# Mutating a nanobody against a HEAT repeat protein

The target is a HEAT repeat domain-containing protein from Pseudomonadota: MSGLYEKAEFALRANDSAAFWAALAGVDAHMTAPLLARLLLEDWHEEHEDIVFELGLIGENCATSAIAQAAQKNFEYLVRWGNLEEFQRKCAYALARIGSGDSKVALELMAQQFDTGVSKYAEEGLRHWAVPVKKRG

The starting nanobody, numbered sequentially, is the first template: QVQLQESGGGLVQAGGSLRLSCAASGFFFGLYEMGWYRQAPGKEREFVAAIYFSGVTDYADSVKGRFTISRDNAKNTVYLQMNSLKPEDTAVYYCAASRIRQGREEYYWGQGTQVTVSS

Predicted complex (target, then binder):
Amino acid sequence: MSGLYEKAEFALRANDSAAFWAALAGVDAHMTAPLLARLLLEDWHEEHEDIVFELGLIGENCATSAIAQAAQKNFEYLVRWGNLEEFQRKCAYALARIGSGDSKVALELMAQQFDTGVSKYAEEGLRHWAVPVKKRG
Amino acid sequence: QVQLQESGGGLVQAGGSLRLSCAASGFFFGLYEMGWYRQAPGKEREFVAAIYFSGVTDYADSVKGRFTISRDNAKNTVYLQMNSLKPEDTAVYYCAASRIRQGREEYYWGQGTQVTVSS
């Protein structure tokens, strides 16, 4: 585990998405949550929507703080794509899927904000607490 | 350059089993949602199964309980175990990889492998 963290850390410092994912090959997804949470907060890649969705499915509480912080960030490419609100929605749903005491507190704090996107989706997440994994169609 | 190669198709009698494999090259599986789709003659391509990085799976109702998808990220390979096969499972089976780009899912497809189930 420590050797894998060292390789993933090096990839993060190098802004190297391919190396990061290569370091995680063969690692159980639940064990990757702390590293995915780290990558979620980096602004040099375009993988945020996929990462936050997977963190919700993994369901580890250790990602809660990173998801809540990421929801506040205006990642430039998501603004450019017109997709920032969808990312914020995915953050709220990921917190609801995690379903921990910490993730509920995070949603409650987000819901208190005077904002259209973040607070709206936090309230939605609290209404659907705790969100089960949805089946495809 | 993303490339997907299916294998394991063939002819099998109803009630039999097959295991499909999809090997990927030119990218690491990592973040990609991996899946299987199928297309019977004269029909639209339809969803069969998907597996996320997390290991969470999803199945079409018509195959649930009979088909099992799995992935081995270290080998860049996804599998579809097909049990209790029926003639209506006859189709070309396609491996797919997808991720979100520019606000929408982008799909990469393999060339397909034929599965034929005889009565």
């Amino acid at each position: 585990m420590s050797g894998l963290y060292e390789k993933a850390e090096f990839a993060l410092r190098a802004n190297d998405s391919a190396a990061f994912w290569a370091a995680l090959a063969g690692v159980d997804a639940h064990m990757t949550a702390p590293l995915l949470a780290r990558l979620l907060l980096e602004d040099w890649h375009e993988e945020h929507e996929d990462i936050v969705f997977e963190l919700g499915l993994i369901g580890e509480n250790c990602a809660t703080s990173a998801i809540a912080q990421a929801a506040q960030k205006n990642f430039e490419y998501l603004v450019r794509w017109g997709n920032l609100e969808e990312f914020q929605r995915k953050c709220a749903y990921a917190l609801a899927r995690i379903g921990s005491g910490d993730s509920k507190v995070a949603l409650e704090l987000m819901a208190q904000q005077f904002d259209t996107g973040v607070s709206k989706y936090a309230e939605e997440g609290l209404r659907h607490w705790a969100v089960p994994v949805k089946k495809r169609g | 350059q993303v490339q997907l190669q299916e294998s394991g198709g063939g002819l099998v009698q109803a009630g039999g089993s097959l295991r499909l494999s999809c090997a990927a090259s030119g990218f690491f599986f990592g973040l990609y949602e991996m899946g299987w789709y199928r297309q019977a003659p004269g029909k639209e391509r339809e969803f069969v199964a998907a597996i996320y990085f997390s290991g969470v799976t999803d199945y079409a109702d018509s195959v649930k309980g009979r088909f099992t998808i799995s992935r081995d990220n270290a080998k860049n390979t996804v599998y579809l175990q097909m049990n209790s096969l029926k003639p209506e499972d006859t189709a070309v089976y396609y491996c797919a990889a997808s991720r979100i780009r520019q606000g929408r899912e982008e799909y990469y497809w393999g060339q397909g492998t034929q599965v034929t189930v005889s009565s």

All structures and binding outcomes here are computed predictions, not measurements.

## Y52R+R101M

In the binder, CDR2's Tyr52 rests on target Phe53 and Leu57, while CDR3's Arg101 grazes target Trp81. The predicted effect of Y52R+R101M on binding is detrimental. Arg52 adds a salt bridge to target Glu54, but Met101 has no stable partner, and the binder's own Phe53 loses its contact with target Leu36 and its backbone hydrogen bond to Glu54. These losses may outweigh the gain.

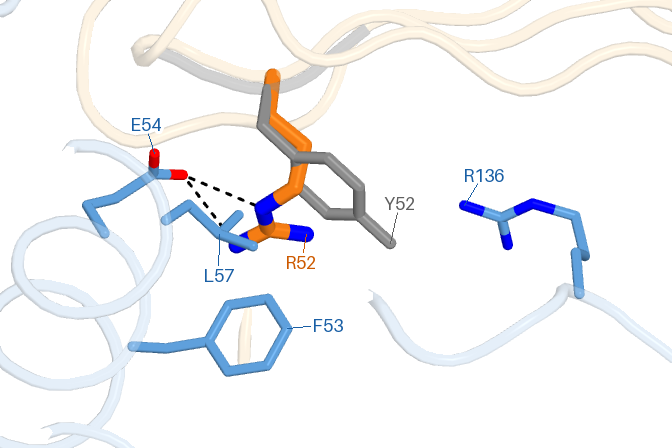
Y52R (old side chain gray, new orange) with target Phe53, Glu54 and Leu57 (blue). Dashes in these pictures mark polar contacts in a single prediction; the text goes by what most predictions agree on, which may be fewer bonds.

## S54F

Binder Ser54, in CDR2, touches target Leu57 and Ile58, and its backbone hydrogen-bonds to Glu54. Carrying S54F, the binder is expected to attach far less firmly. No reliable complex emerges, suggesting that a large ring cannot fit where serine sits.

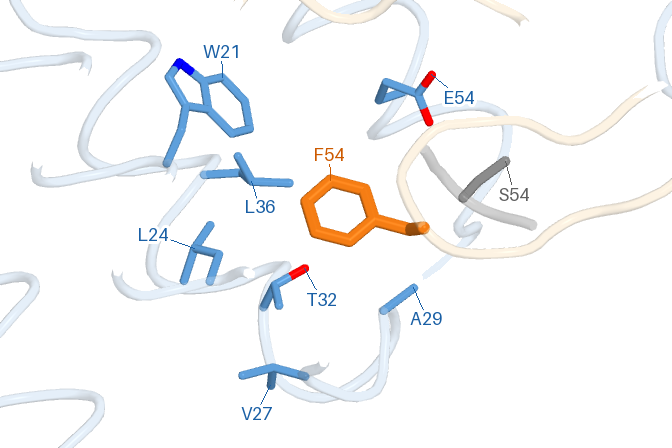
S54F with target Trp21, Leu24 and Glu54.

## F28V+S54M

Binder Ser54 changes again, alongside CDR1's Phe28, which touches target Ala18. When F28V+S54M is applied, modeled binding should weaken sharply. The binder's placement is uncertain. Bulk at 54 is a plausible cause, though Val28 may contribute.

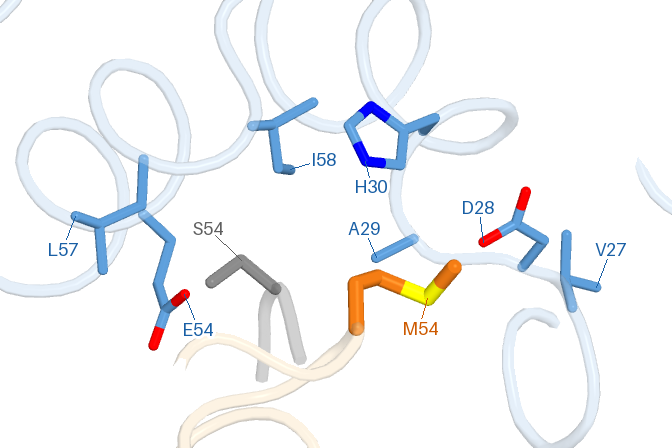
S54M overlaid on the template's pose, with target Glu54, Leu57 and Ile58.

## V56T+R99I

Binder Val56 (CDR2) lies against target Leu57, and Arg99 (CDR3) forms a salt bridge with target Glu47. In the predictions, this mutant looks like a big step backward. It has no dependable binding geometry. Isoleucine cannot keep the salt bridge and threonine makes a greasy contact more polar, so either could be responsible.

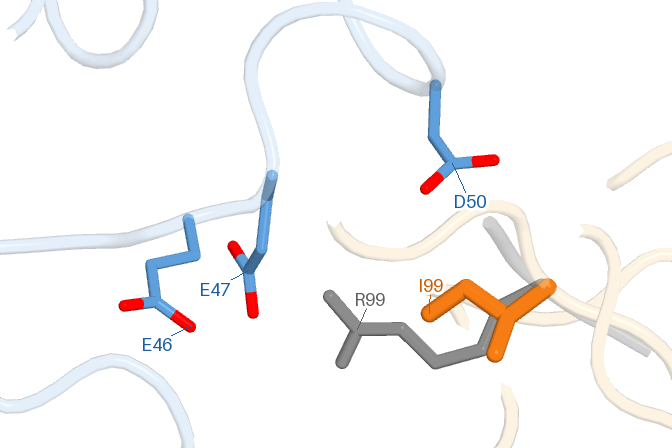
R99I overlaid on the template's pose, with target Glu46, Glu47 and Asp50.

## Y52W+D58Q

Binder Tyr52 covers target Phe53 and Leu57, while Asp58, also in CDR2, hydrogen-bonds to the backbone of target Arg136. The computed effect of Y52W+D58Q is about neutral, so the template stays. Trp52 additionally reaches target Glu54, Val133 and Lys134, and Gln58 hydrogen-bonds to Lys134 and Arg136. Extra contacts near the target's C-terminus may be worth little.

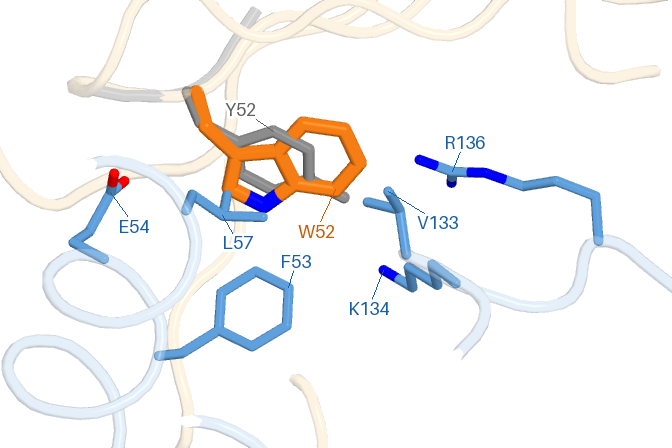
Y52W with target Phe53, Leu57, Val133 and Lys134.

## I100E+Q102G

In the binder's CDR3, Ile100 touches target Glu49 and Asp50, with a backbone hydrogen bond to the latter, and Gln102 leans on target Trp81. Carrying both mutations, the binder is predicted to attach more firmly, and it becomes the template.

Glu100 only brushes the target, but the Gly102 backbone now hydrogen-bonds to target Glu49, and binder Arg101 to the backbone of target Glu46. Binder Glu33 also pairs with target Lys134. Glycine's flexibility may let the loop resettle, although neither mutation is tested alone.

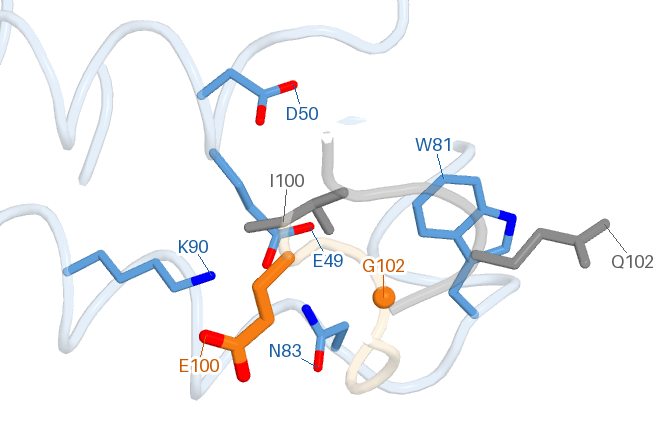
I100E+Q102G with target Glu49, Asp50, Trp81 and Lys90.

## G103S

Binder Gly103, in CDR3, skims target Asn83. When G103S is applied, predicted binding weakens. Serine makes the same faint contact, and binder Arg104 gains one with target Trp81, so the contacts do not explain the loss.

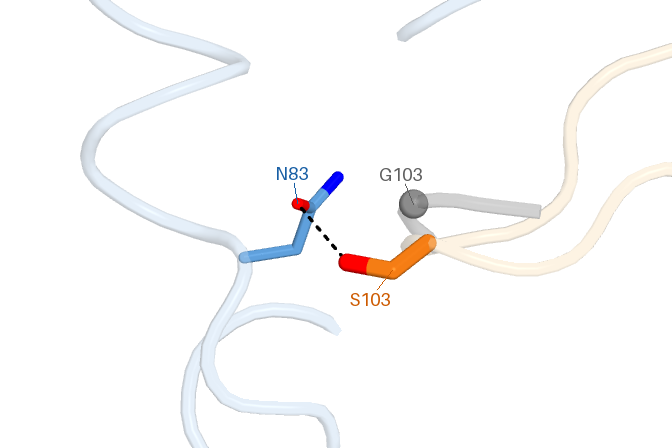
G103S with target Asn83.

## R101E

Binder Arg101 now lies along target Glu49 and Trp81 while bonding to the Glu46 backbone. As modeled, the R101E mutant looks like a major setback. No trustworthy complex results, probably because the reversed charge is repelled by this acidic patch.

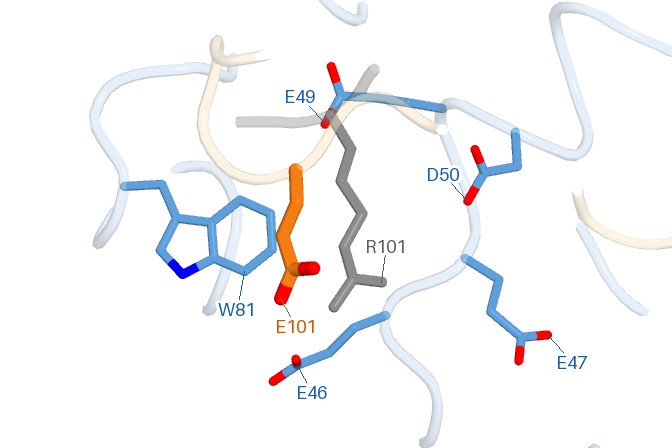
R101E overlaid on the template's pose, with target Glu46, Glu49 and Trp81.

## F53K+R101K

Binder Phe53, in CDR2, nestles among target Trp21, Ala29, Thr32, Glu54 and Ile58, while Arg101 faces the acidic patch. The predicted effect of placing lysine at both is severely detrimental. The binding mode is unresolved. Burying a charge in a largely nonpolar pocket is probably costly, though lysine may also replace arginine poorly.

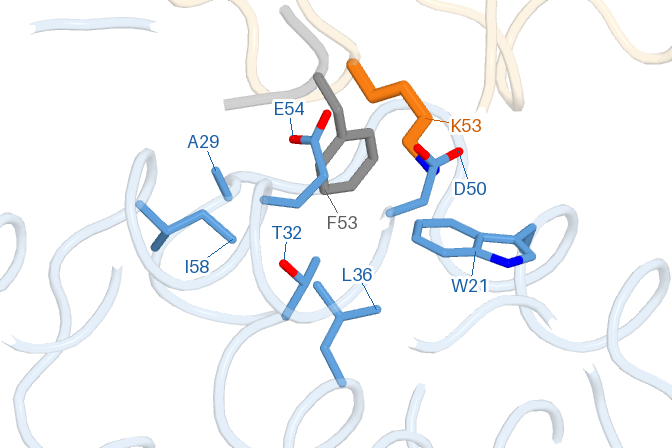
F53K with target Trp21, Thr32 and Ile58.

## L31W+F53I

Binder Leu31, in CDR1, touches target Glu47 and Trp21, which also lines the pocket holding binder Phe53. Carrying L31W+F53I, the binder is expected to hold on much less firmly. It cannot be placed reliably. Tryptophan may crowd its neighbors, or isoleucine may fill the pocket badly.

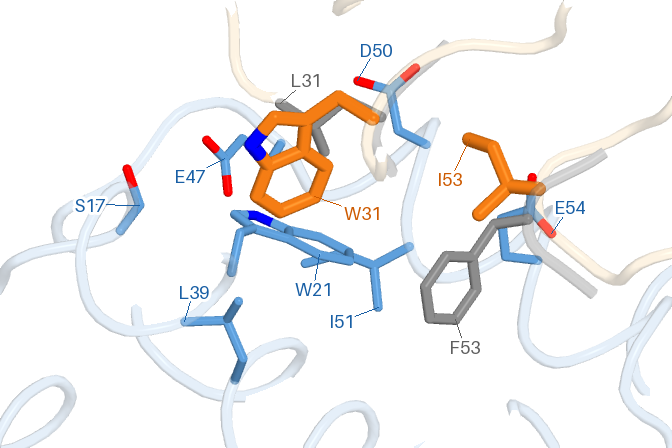
L31W+F53I overlaid on the template's pose, with target Trp21, Glu47 and Glu54.

## F53M

Here binder Phe53 changes alone in its pocket beside target Trp21. With F53M applied, computed binding weakens greatly. No convincing arrangement appears. Since methionine is also hydrophobic, the pocket seems to need the ring's size and shape.

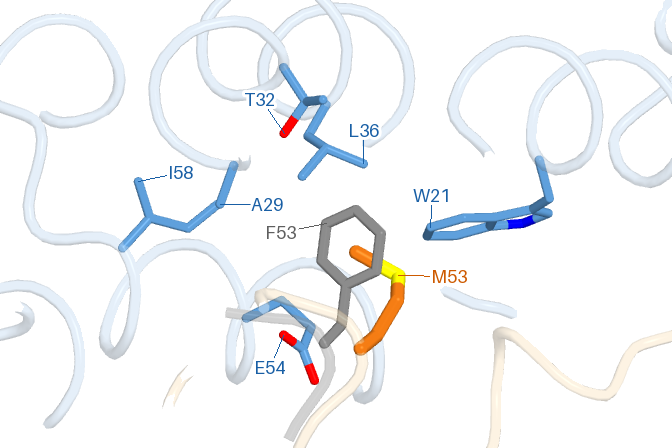
F53M with target Trp21, Ala29 and Thr32.

## F28Y+F53L

Binder Phe28 now touches target Ala18 and Trp21, and binder Phe53 fills the pocket. This mutant looks like a step backward in predicted binding. Tyr28 keeps both contacts, whereas Leu53 retains only target Glu54, which points to an underfilled pocket.

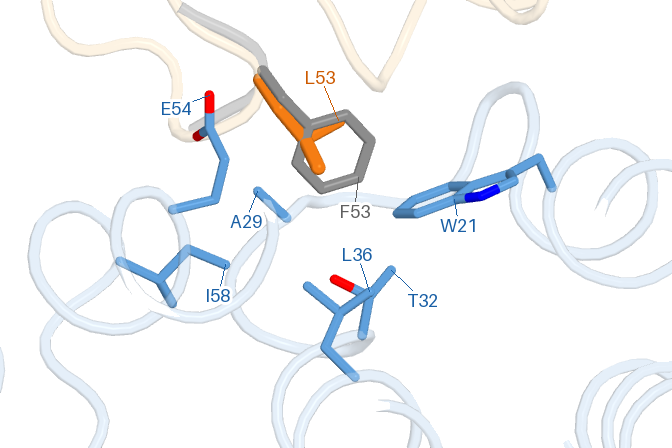
F53L with target Trp21, Thr32 and Glu54.

## G30P

Binder Gly30, in CDR1, hardly reaches target Trp21 and Glu54. The modeled effect of G30P on binding is favorable, and it joins the template. Pro30 sits against Trp21, binder Phe53 reaches target Leu24, and Ser54 adds a hydrogen bond to target Glu54, although some other CDR2 packing is lost. Nonpolar cover for the tryptophan likely helps.

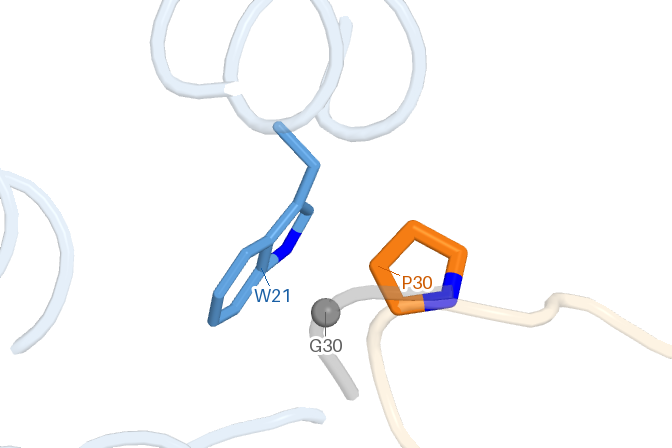
G30P with target Trp21.

## P30L

Binder Pro30 contacts only target Trp21. Carrying P30L, the binder is predicted to attach about as firmly, so proline stays. Leu30 keeps Trp21 and adds target Leu24 and Ala25. The tie suggests that covering Trp21 matters more than proline's rigidity.

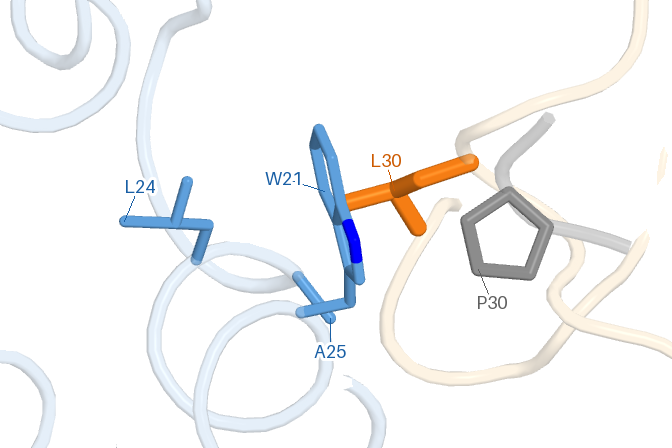
P30L with target Trp21, Leu24 and Ala25.

## Y52T+R99H

Binder Tyr52 rests on target Phe53 and Leu57 and hydrogen-bonds to Arg136, while binder Arg99 now pairs with target Asp50. When Y52T+R99H is applied, modeled binding should fall steeply. The complex is poorly defined. Losing the aromatic ring, the positive charge or both could account for it.

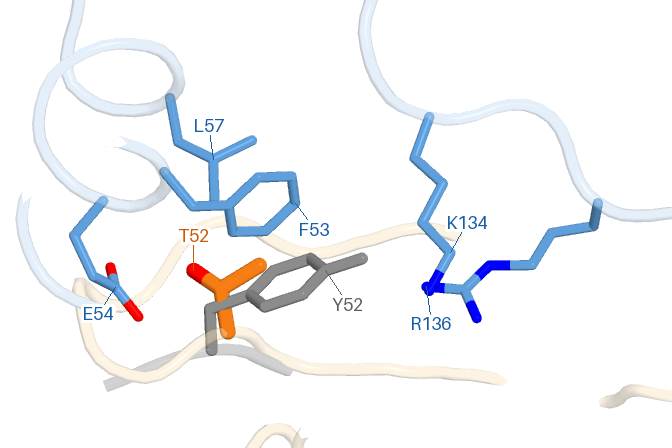
Y52T overlaid on the template's pose, with target Phe53, Leu57 and Arg136.

## E33Y+S54F

Binder Glu33, in CDR1, forms salt bridges with target Lys134 and Arg136, and Ser54 hydrogen-bonds to target Glu54. By prediction, this mutant looks like a large step backward. Tyr33 touches Arg136 but loses both bridges. Phe54 enters the Trp21 pocket, and binder Phe53 loses its backbone bond to Glu54, so the neighboring rings may be competing.

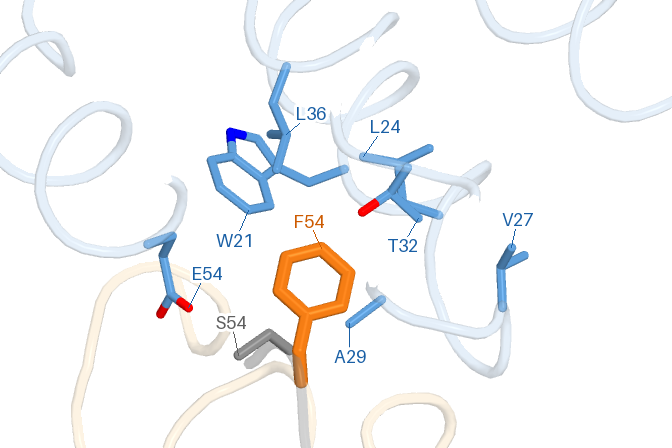
S54F with target Trp21, Leu24, Leu36 and Glu54.

## E33D+G102E

Binder Glu33 holds those same salt bridges, and the Gly102 backbone bonds to target Glu49. The computed effect of E33D+G102E is strongly detrimental. No credible placement is found. Glu102 may be repelled by Glu49, or the shorter Asp33 may miss its partners.

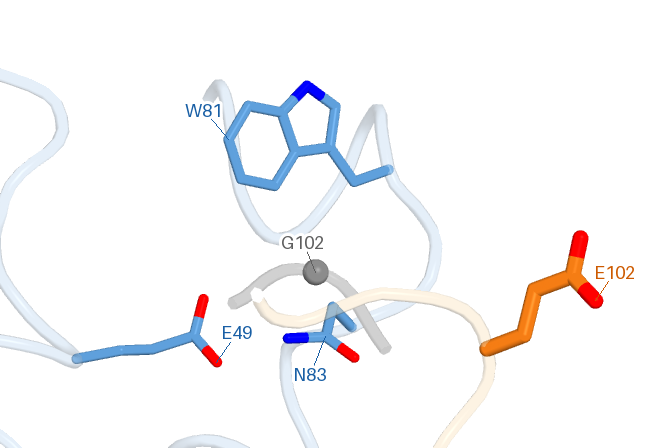
G102E overlaid on the template's pose, with target Glu49, Trp81 and Asn83.

## F28T+L31I

Binder Phe28 touches target Ala18 and Trp21, and Leu31 touches target Trp21, Glu47 and Asp50. Carrying F28T+L31I, the binder is expected to attach more firmly, and both mutations are kept. Each new residue contacts only Trp21, while binder Phe53, Ser54 and Arg99 gain packing against target Glu54, Leu57 and Asp50, respectively. A trimmer CDR1 may let the other loops seat better, though the two contributions cannot be separated.

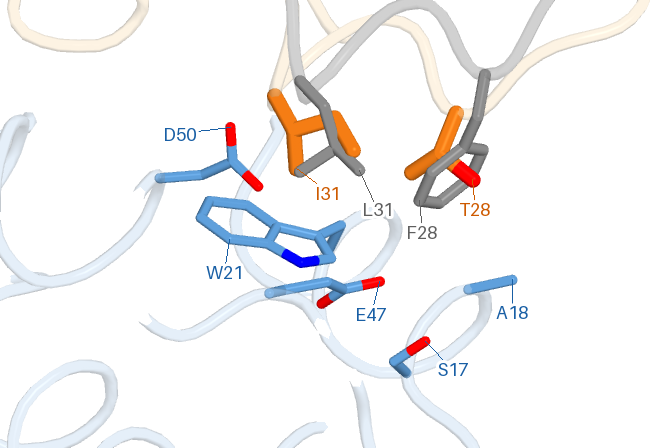
F28T+L31I with target Ala18, Trp21, Glu47 and Asp50.

## F28T+G30P+L31I+I100E+Q102G together

The best design of the series carries these five mutations. Its interface is modeled with confidence, and its predicted binding is far better than the starting nanobody's.

Its sequence is: QVQLQESGGGLVQAGGSLRLSCAASGFTFPIYEMGWYRQAPGKEREFVAAIYFSGVTDYADSVKGRFTISRDNAKNTVYLQMNSLKPEDTAVYYCAASRERGGREEYYWGQGTQVTVSS

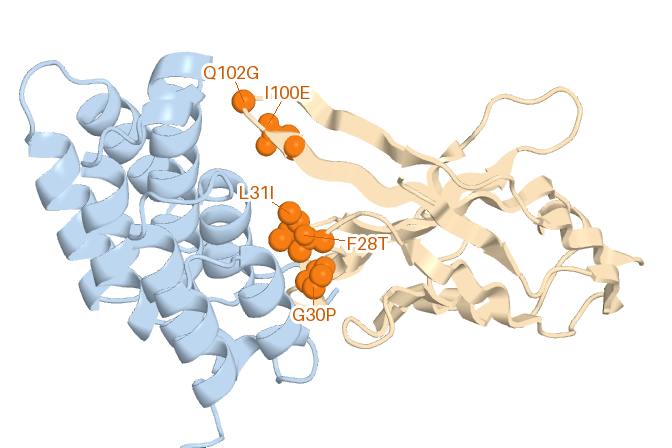
The whole complex, target pale blue and binder pale orange, with side chains that differ from the start as orange spheres.

The predictions favor a binder anchored by CDR2: phenylalanine at 53 in the pocket lined by target Trp21, Leu24, Thr32 and Leu36, a small serine at 54 bonding to target Glu54, and probably an aromatic ring at 52 over target Phe53 and Leu57. In CDR1, they favor proline or leucine at 30 and the Thr28 and Ile31 pair, all against target Trp21. In CDR3, they favor arginines at 99 and 101 facing target Asp50 and Glu49, glycine at 103, and Gly102 together with Glu100, which pairs with target Lys90 despite acidic neighbors.

The changes to avoid, by these predictions, are replacing the ring at 53, adding bulk at 54 and reversing the charge at 101. Paired mutations also argue against removing Arg99 or placing an acid at 102.